# Nanobody substitutions against an HNH endonuclease motif protein

The nanobody covers a patch of helix and neighbouring loops, rich in aromatic and basic side chains, on an HNH endonuclease signature motif containing protein from Sporomusa. All structures and outcomes here come from a predictive model, and real binding may differ.

Target sequence (possibly a single domain): MMVTPIPKTPRVSDRKTFERCKSETCEVDGSPTYGIGPHHIITRGASGPDIPENLIQLCWTCHYVKIPAGKYSQDFLFGVVGRRLRKSGEECRKAVRRAMGYAVT

Starting nanobody: QVQLQESGGGLVQAGGSLRLSCAASGTTFSSYDYGWYRQAPGKERELVAGITSSGGTNYADSVKSRFTISRDNAKNTVYLQMNSLKPEDTAVYYCAAHDSDDADKSYWGQGTQVTVSS

This is the structural model for those sequences.
Amino acid sequence: MMVTPIPKTPRVSDRKTFERCKSETCEVDGSPTYGIGPHHIITRGASGPDIPENLIQLCWTCHYVKIPAGKYSQDFLFGVVGRRLRKSGEECRKAVRRAMGYAVT
Amino acid sequence: QVQLQESGGGLVQAGGSLRLSCAASGTTFSSYDYGWYRQAPGKERELVAGITSSGGTNYADSVKSRFTISRDNAKNTVYLQMNSLKPEDTAVYYCAAHDSDDADKSYWGQGTQVTVSS
């Protein structure tokens, strides 16, 4: 039984959106970011798109230490982004899945 | 793929200086962010200093004003100048290369020992 087709579209790449999602403060803990780029919640390796719903600005420690250590779930990160975008974390995840070419229910 | 080789560690008296080097092999050196981390026995690994691909720097409070991180894109090398060293700076120092676009893509060196004697 097939539930969801494998995405067929190229990864959505949008440098302008990526740069617009940079900020000087971490969206998780408020620490300075010192100009590092935002984190892809669905990673680029998993074809995560360059859309605001998938991009979260983190400080150095959150981005390079806590994310790889598994300290934050995707649901948590989408929730944080949702507050900035005035939508739920679930709405953010749906937008990301839509941009990846998945059917959204 | 990035490979990192640290050098410059050793034994130094308190108040002295050392310069650590981290040589990166790979054609994408300029696109990575680099960090120096340290770990003393029985302690967690901590960030010491970071430098972004655009040259922005950050430092742990414990080393601010004493340590300077820099990068030389022509030599594919990141440096940590450590001045006014204290016994509390004794640790294994690690260089890391971080892909700013994908936090899961980080590469680590093997580490270099720094020992500061009083």

Numbering is sequential along each chain, with no antibody scheme applied. Initially, the binder's D33, Y37, L47 and H98 gather around the target's helical W60, Y64 and V65, while binder N58 and D101 reach target loops at Y34, H40 and R44. Each variant is compared with the baseline, the best design so far.

## H98F

Binder H98, in CDR3, packs against target W60 and Y64. How does phenylalanine compare?

Result: The variant is predicted to bind much more weakly. F98 touches the same residues, so contacts alone do not explain the drop; histidine's smaller, polar ring may fit better.

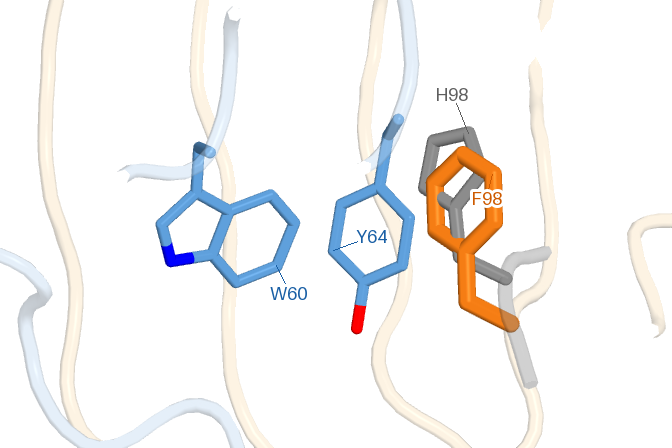
H98F beside target W60 and Y64, with the old side chain gray, the new one orange and target residues blue. Each close-up shows one of several predicted models, with close polar atoms joined by dashes; the text follows the consensus of the predictions, so the two can differ.

## G35M

Binder G35, in CDR1, only grazes target W60. What does a long, flexible methionine do here?

Result: G35M is predicted to destabilize the complex. M35 packs against target W60 and Y64, and W60 gains binder T52 as a partner but loses H98. The side chain may take up space the tryptophan needs.

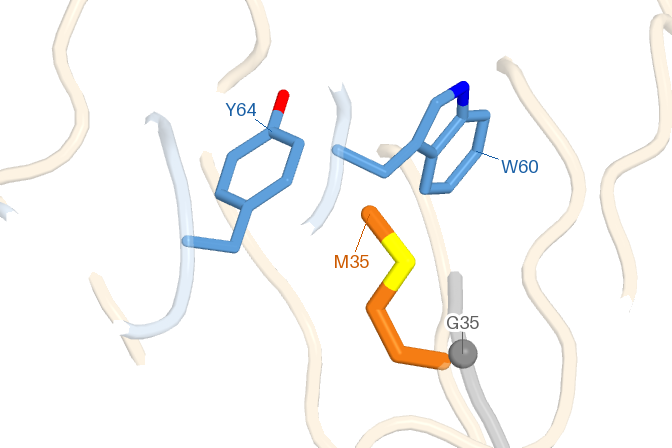
G35M with target W60 and Y64.

## Y34D

The binder's Y34, in CDR1, brushes target W60. Does exchanging its ring for an acid matter?

Result: The substitution is predicted to be neutral. D34 is just as marginal a contact, suggesting that this side chain contributes little to the interface.

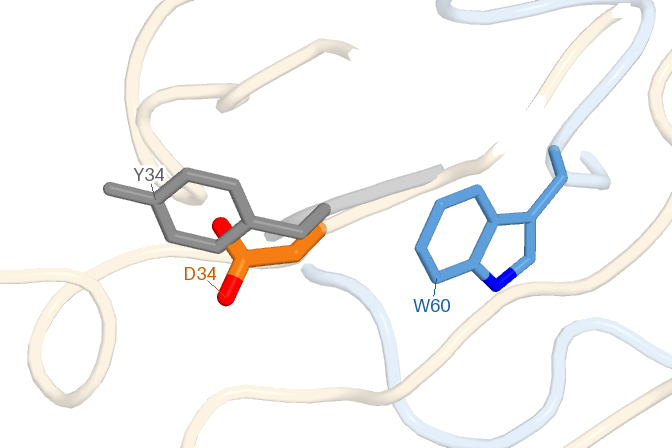
Y34D near target W60.

## G35S

What if binder G35, at the edge of target W60, becomes a small, polar serine?

Result: This variant underperforms in silico. S35 packs against W60 with no other contact changing, so even a small side chain may crowd it.

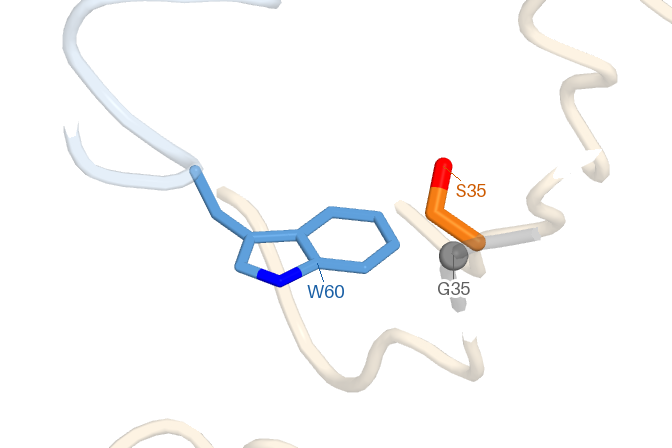
G35S with target W60.

## G35V

How does branched, hydrophobic valine compare with binder G35 and its faint contact with target W60?

Result: Valine is expected to reduce affinity. It meets W60, which again trades binder H98 for T52, consistent with the tryptophan being nudged aside.

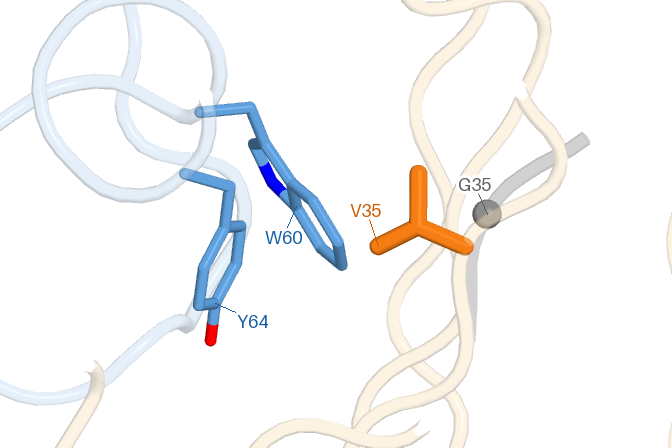
G35V with target W60 and Y64.

## G35P

Proline restricts the backbone. What happens when it replaces flexible binder G35, which skims target W60?

Result: G35P is predicted to be deleterious. P35 packs against W60, with the same exchange of H98 for T52, and binder D104 gains a hydrogen bond to the backbone of target G45. Crowding or backbone strain probably outweighs that gain.

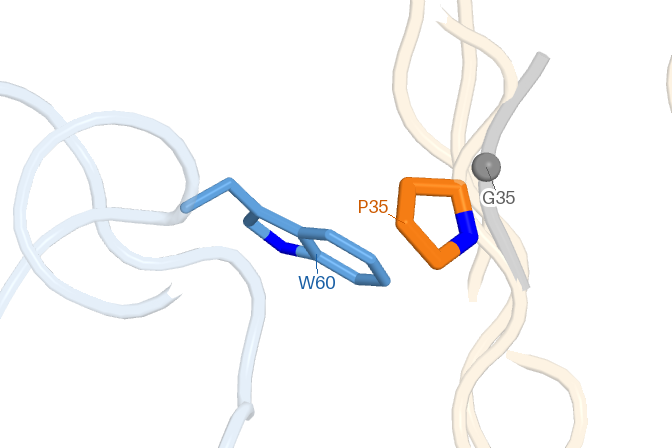
G35P with target W60.

## I51L

Binder I51, in CDR2, hardly reaches target W60. Does its isomer leucine behave differently?

Result: Predicted affinity is about the same. L51 remains peripheral, so the shifted branch probably goes unnoticed by the target.

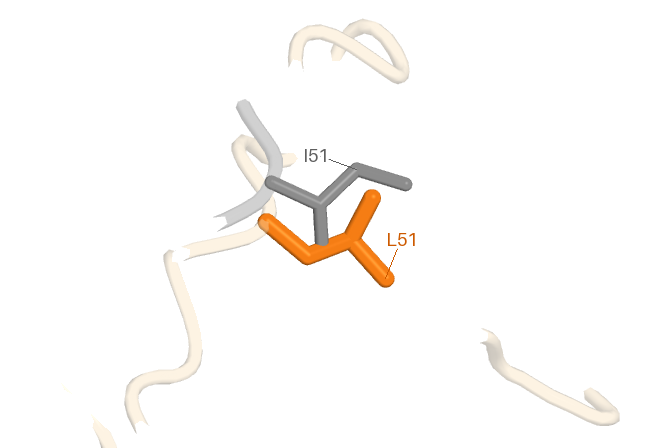
I51L, with no target residue close enough to draw.

## D99E

Binder D99, in CDR3, has no consistent target contact. What comes of lengthening this acid?

Result: The variant matches the baseline in silico. E99 keeps the charge and only brushes target Y64, apparently too lightly to matter.

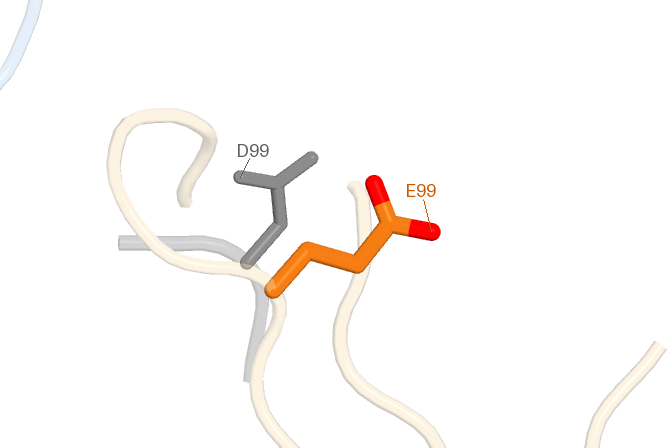
D99E, with no target residue within drawing range.

## A103I

Binder A103, in CDR3, lightly touches target H39, H63, Y64 and I67. How does a bulkier isoleucine fare?

Result: No clear change in affinity is predicted. I103 packs against H39, H63 and Y64, and binder framework residue E44 forms a salt bridge with target K71. There seems to be room here, but little reward for filling it.

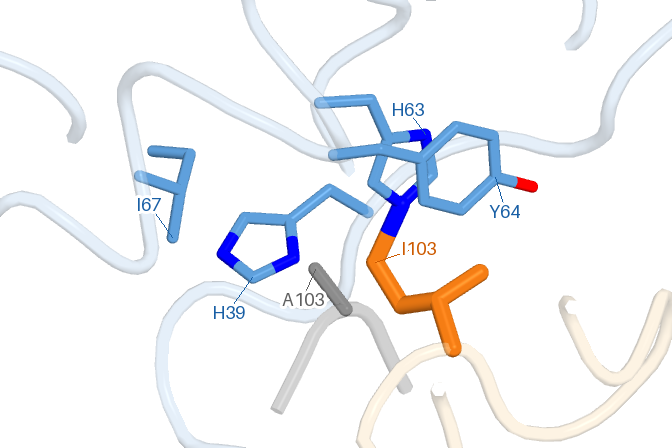
A103I among target H39, H63, Y64 and I67.

## A103L

What about leucine in place of binder A103, with its loose contacts to target H39, H63, Y64 and I67?

Result: A103L is predicted to be neutral. L103 packs against target G37 and H63 and makes a backbone hydrogen bond with H63, while the bridge from binder E44 to target K71 reappears. The site seems to tolerate different shapes.

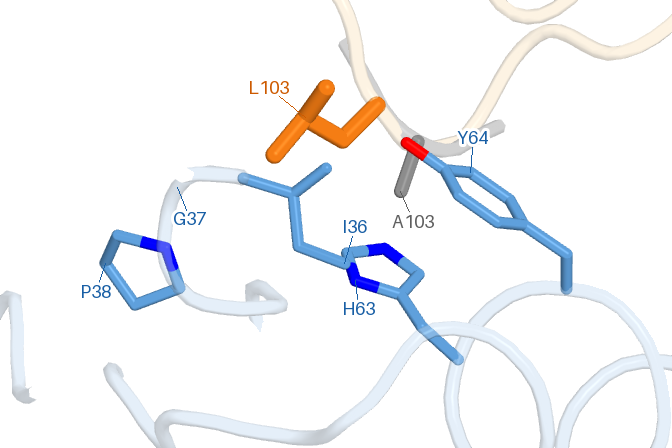
A103L, with the old binder laid onto the new pose, near target I36, G37, P38, H63 and Y64.

## G56S

Binder G56, in CDR2, makes no lasting contact with the target. What is the effect of serine?

Result: The variant is predicted to bind more tightly and becomes the baseline. S56 makes no lasting contact either. Binder E44 bridges to target K71, but it also does so in the neutral A103 variants, so the contacts leave the gain unexplained. Serine might steady the loop.

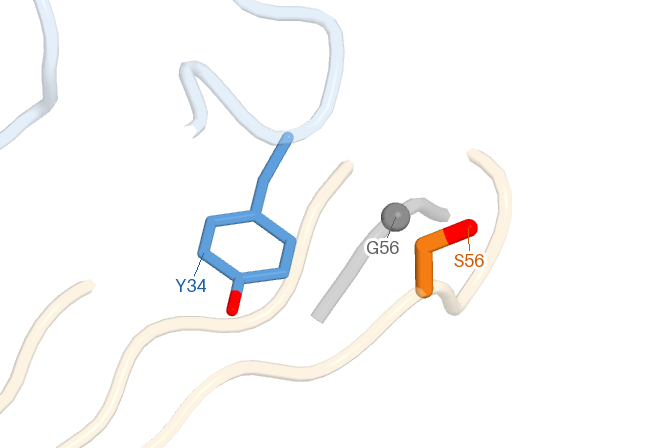
G56S near target Y34.

## G35W

With S56 in place, how does the largest side chain, tryptophan, do at binder G35, which grazes target W60?

Result: G35W is predicted to destabilize the complex severely. W35 packs against target I36 instead. Binder Y37 moves from target V65 to W60, binder H98 loses W60, and the salt bridge to target K71 disappears. The bulk probably forces the interface to rearrange.

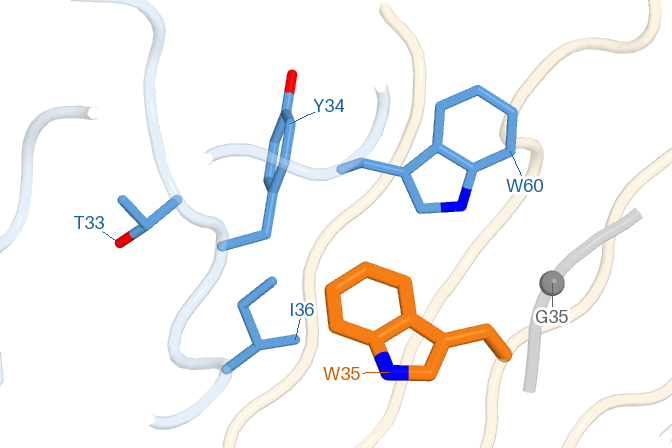
G35W with target T33, Y34, I36 and W60.

## T52G

Binder T52, in CDR2, lightly contacts target Y34 and W60. What follows from removing its side chain?

Result: Weaker binding is predicted. G52 retains only a faint contact with W60. Threonine may support the loop's shape, which glycine would loosen.

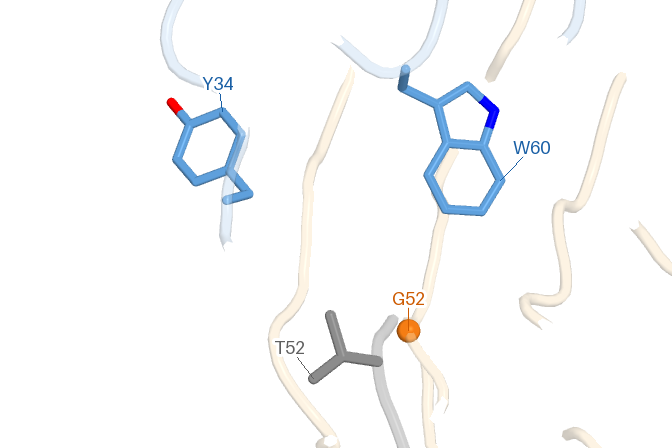
T52G near target Y34 and W60.

## D101Y

In the current baseline, binder D101 in CDR3 forms a salt bridge with target R15. What happens if tyrosine replaces the acid?

Result: D101Y is expected to enhance affinity and joins S56 in the baseline. Y101 packs against target R15, F18, H40, R44 and D50 and hydrogen bonds to R44 and D50. Binder D104 also gains a hydrogen bond to the backbone of target G45. A broad ring with a polar tip likely suits this aromatic, charged pocket better than a short acid.

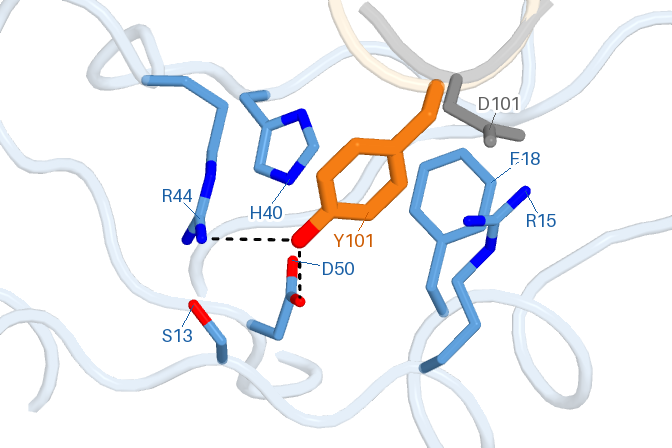
D101Y among target S13, R15, F18, H40, R44 and D50.

## S100Y

Next door in CDR3, binder S100 just reaches target F18 and G37. How does tyrosine fare here?

Result: The variant outperforms the baseline in silico, and Y100 is carried forward. It packs against target F18, E19, K22, I36 and G37 and hydrogen bonds to E19 and K22, while binder Y37 gains contact with target Y64. The ring probably covers surface that serine leaves open, with its hydroxyl reaching the charged rim.

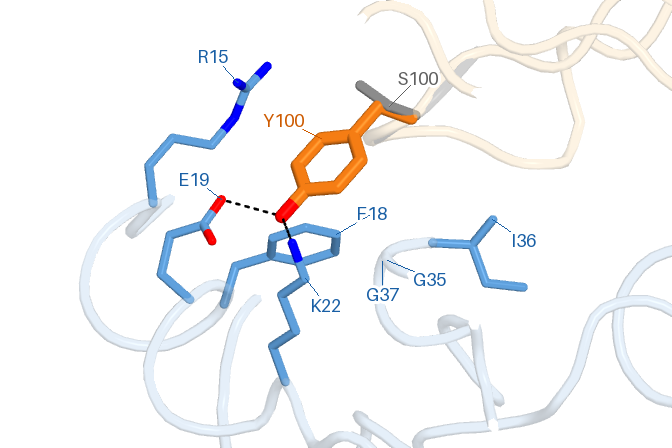
S100Y with target R15, F18, E19, K22, G35, I36 and G37.

## D33A

Binder D33, in CDR1, now rests against target W60 without its initial hydrogen bond to target Y64. What does trimming it to alanine do?

Result: Predicted binding barely changes. A33 still packs against W60, although binder A103 loses contact with target H63. The carboxylate appears dispensable in this setting.

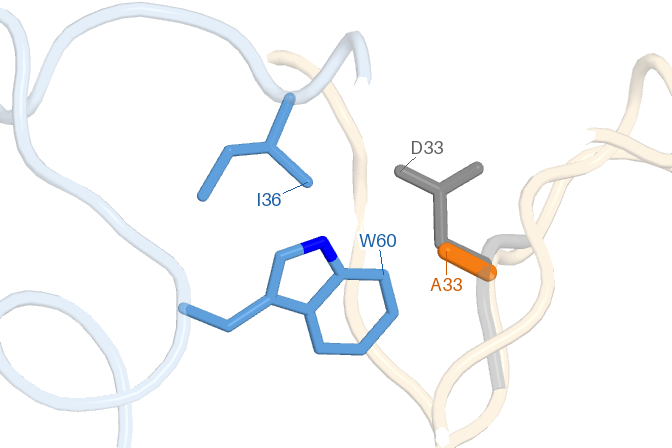
D33A with target I36 and W60.

## T57V

Binder T57, in CDR2, skims target Y34. Does swapping its hydroxyl for a methyl matter?

Result: T57V is predicted to be neutral. V57 touches Y34 just as lightly, and binder S56 gains a hydrogen bond to that residue's backbone. Valine's similar shape probably serves equally well.

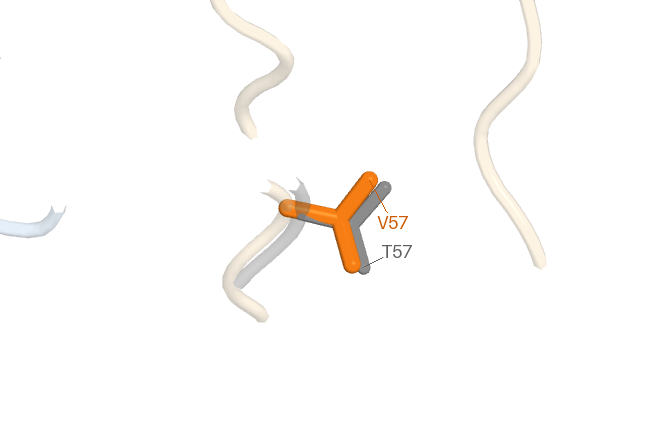
T57V, with no target residue near enough to show.

## Y101I

Binder Y101 lies among target R15, F18, H40, R44 and D50, hydrogen bonding to the last two. How does aliphatic isoleucine compare?

Result: A large loss of affinity is predicted. I101 keeps only packing against R44. Binder Y100 loses its hydrogen bond to target E19, and the bridge to target K71 breaks. Binder Y37 leaves target Y64 and hydrogen bonds to W60, while binder D33 packs against and hydrogen bonds to Y64. Isoleucine likely lacks both the reach and the polarity for this pocket.

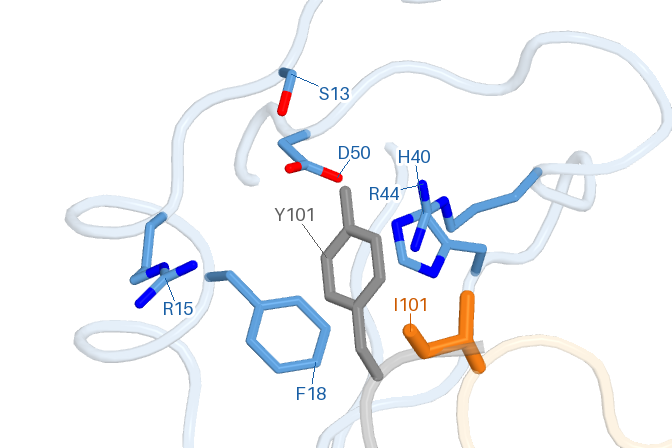
Y101I among target S13, R15, F18, H40, R44 and D50.

## The best design and what the target favors

The best design combines G56S, D101Y and S100Y. It far outperforms the starting nanobody in silico, and its interface is predicted with confidence.

Final sequence: QVQLQESGGGLVQAGGSLRLSCAASGTTFSSYDYGWYRQAPGKERELVAGITSSGSTNYADSVKSRFTISRDNAKNTVYLQMNSLKPEDTAVYYCAAHDYYDADKSYWGQGTQVTVSS

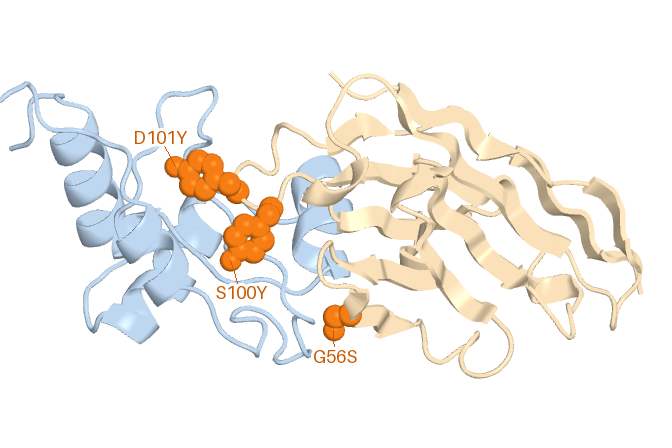
The final complex, with the target pale blue, the binder pale orange and the side chains that differ from the start as orange spheres.

The predictions favor tyrosines at binder positions 100 and 101. Their rings flank target F18, and their hydrogen bonds reach E19 and K22 on one side and R44 and D50 on the other. Around target W60 and Y64, they favor histidine at binder position 98 and glycine at 35, with framework Y37 and L47 completing the packing. At the edges, binder E44 pairs with target K71, and binder D104 bonds to target T43 and G45.

In CDR2, the predictions prefer T52 and S56 to glycine, perhaps for loop shape. Binder positions 33, 34, 51, 57, 99 and 103 tolerate the substitutions tried, without benefit. The changes to avoid, by these predictions, are a side chain at 35, phenylalanine at 98, glycine at 52 and isoleucine at 101. Added hydrophobic contact alone brings no predicted gain; the favored additions pair packing with hydrogen bonds where the target has room.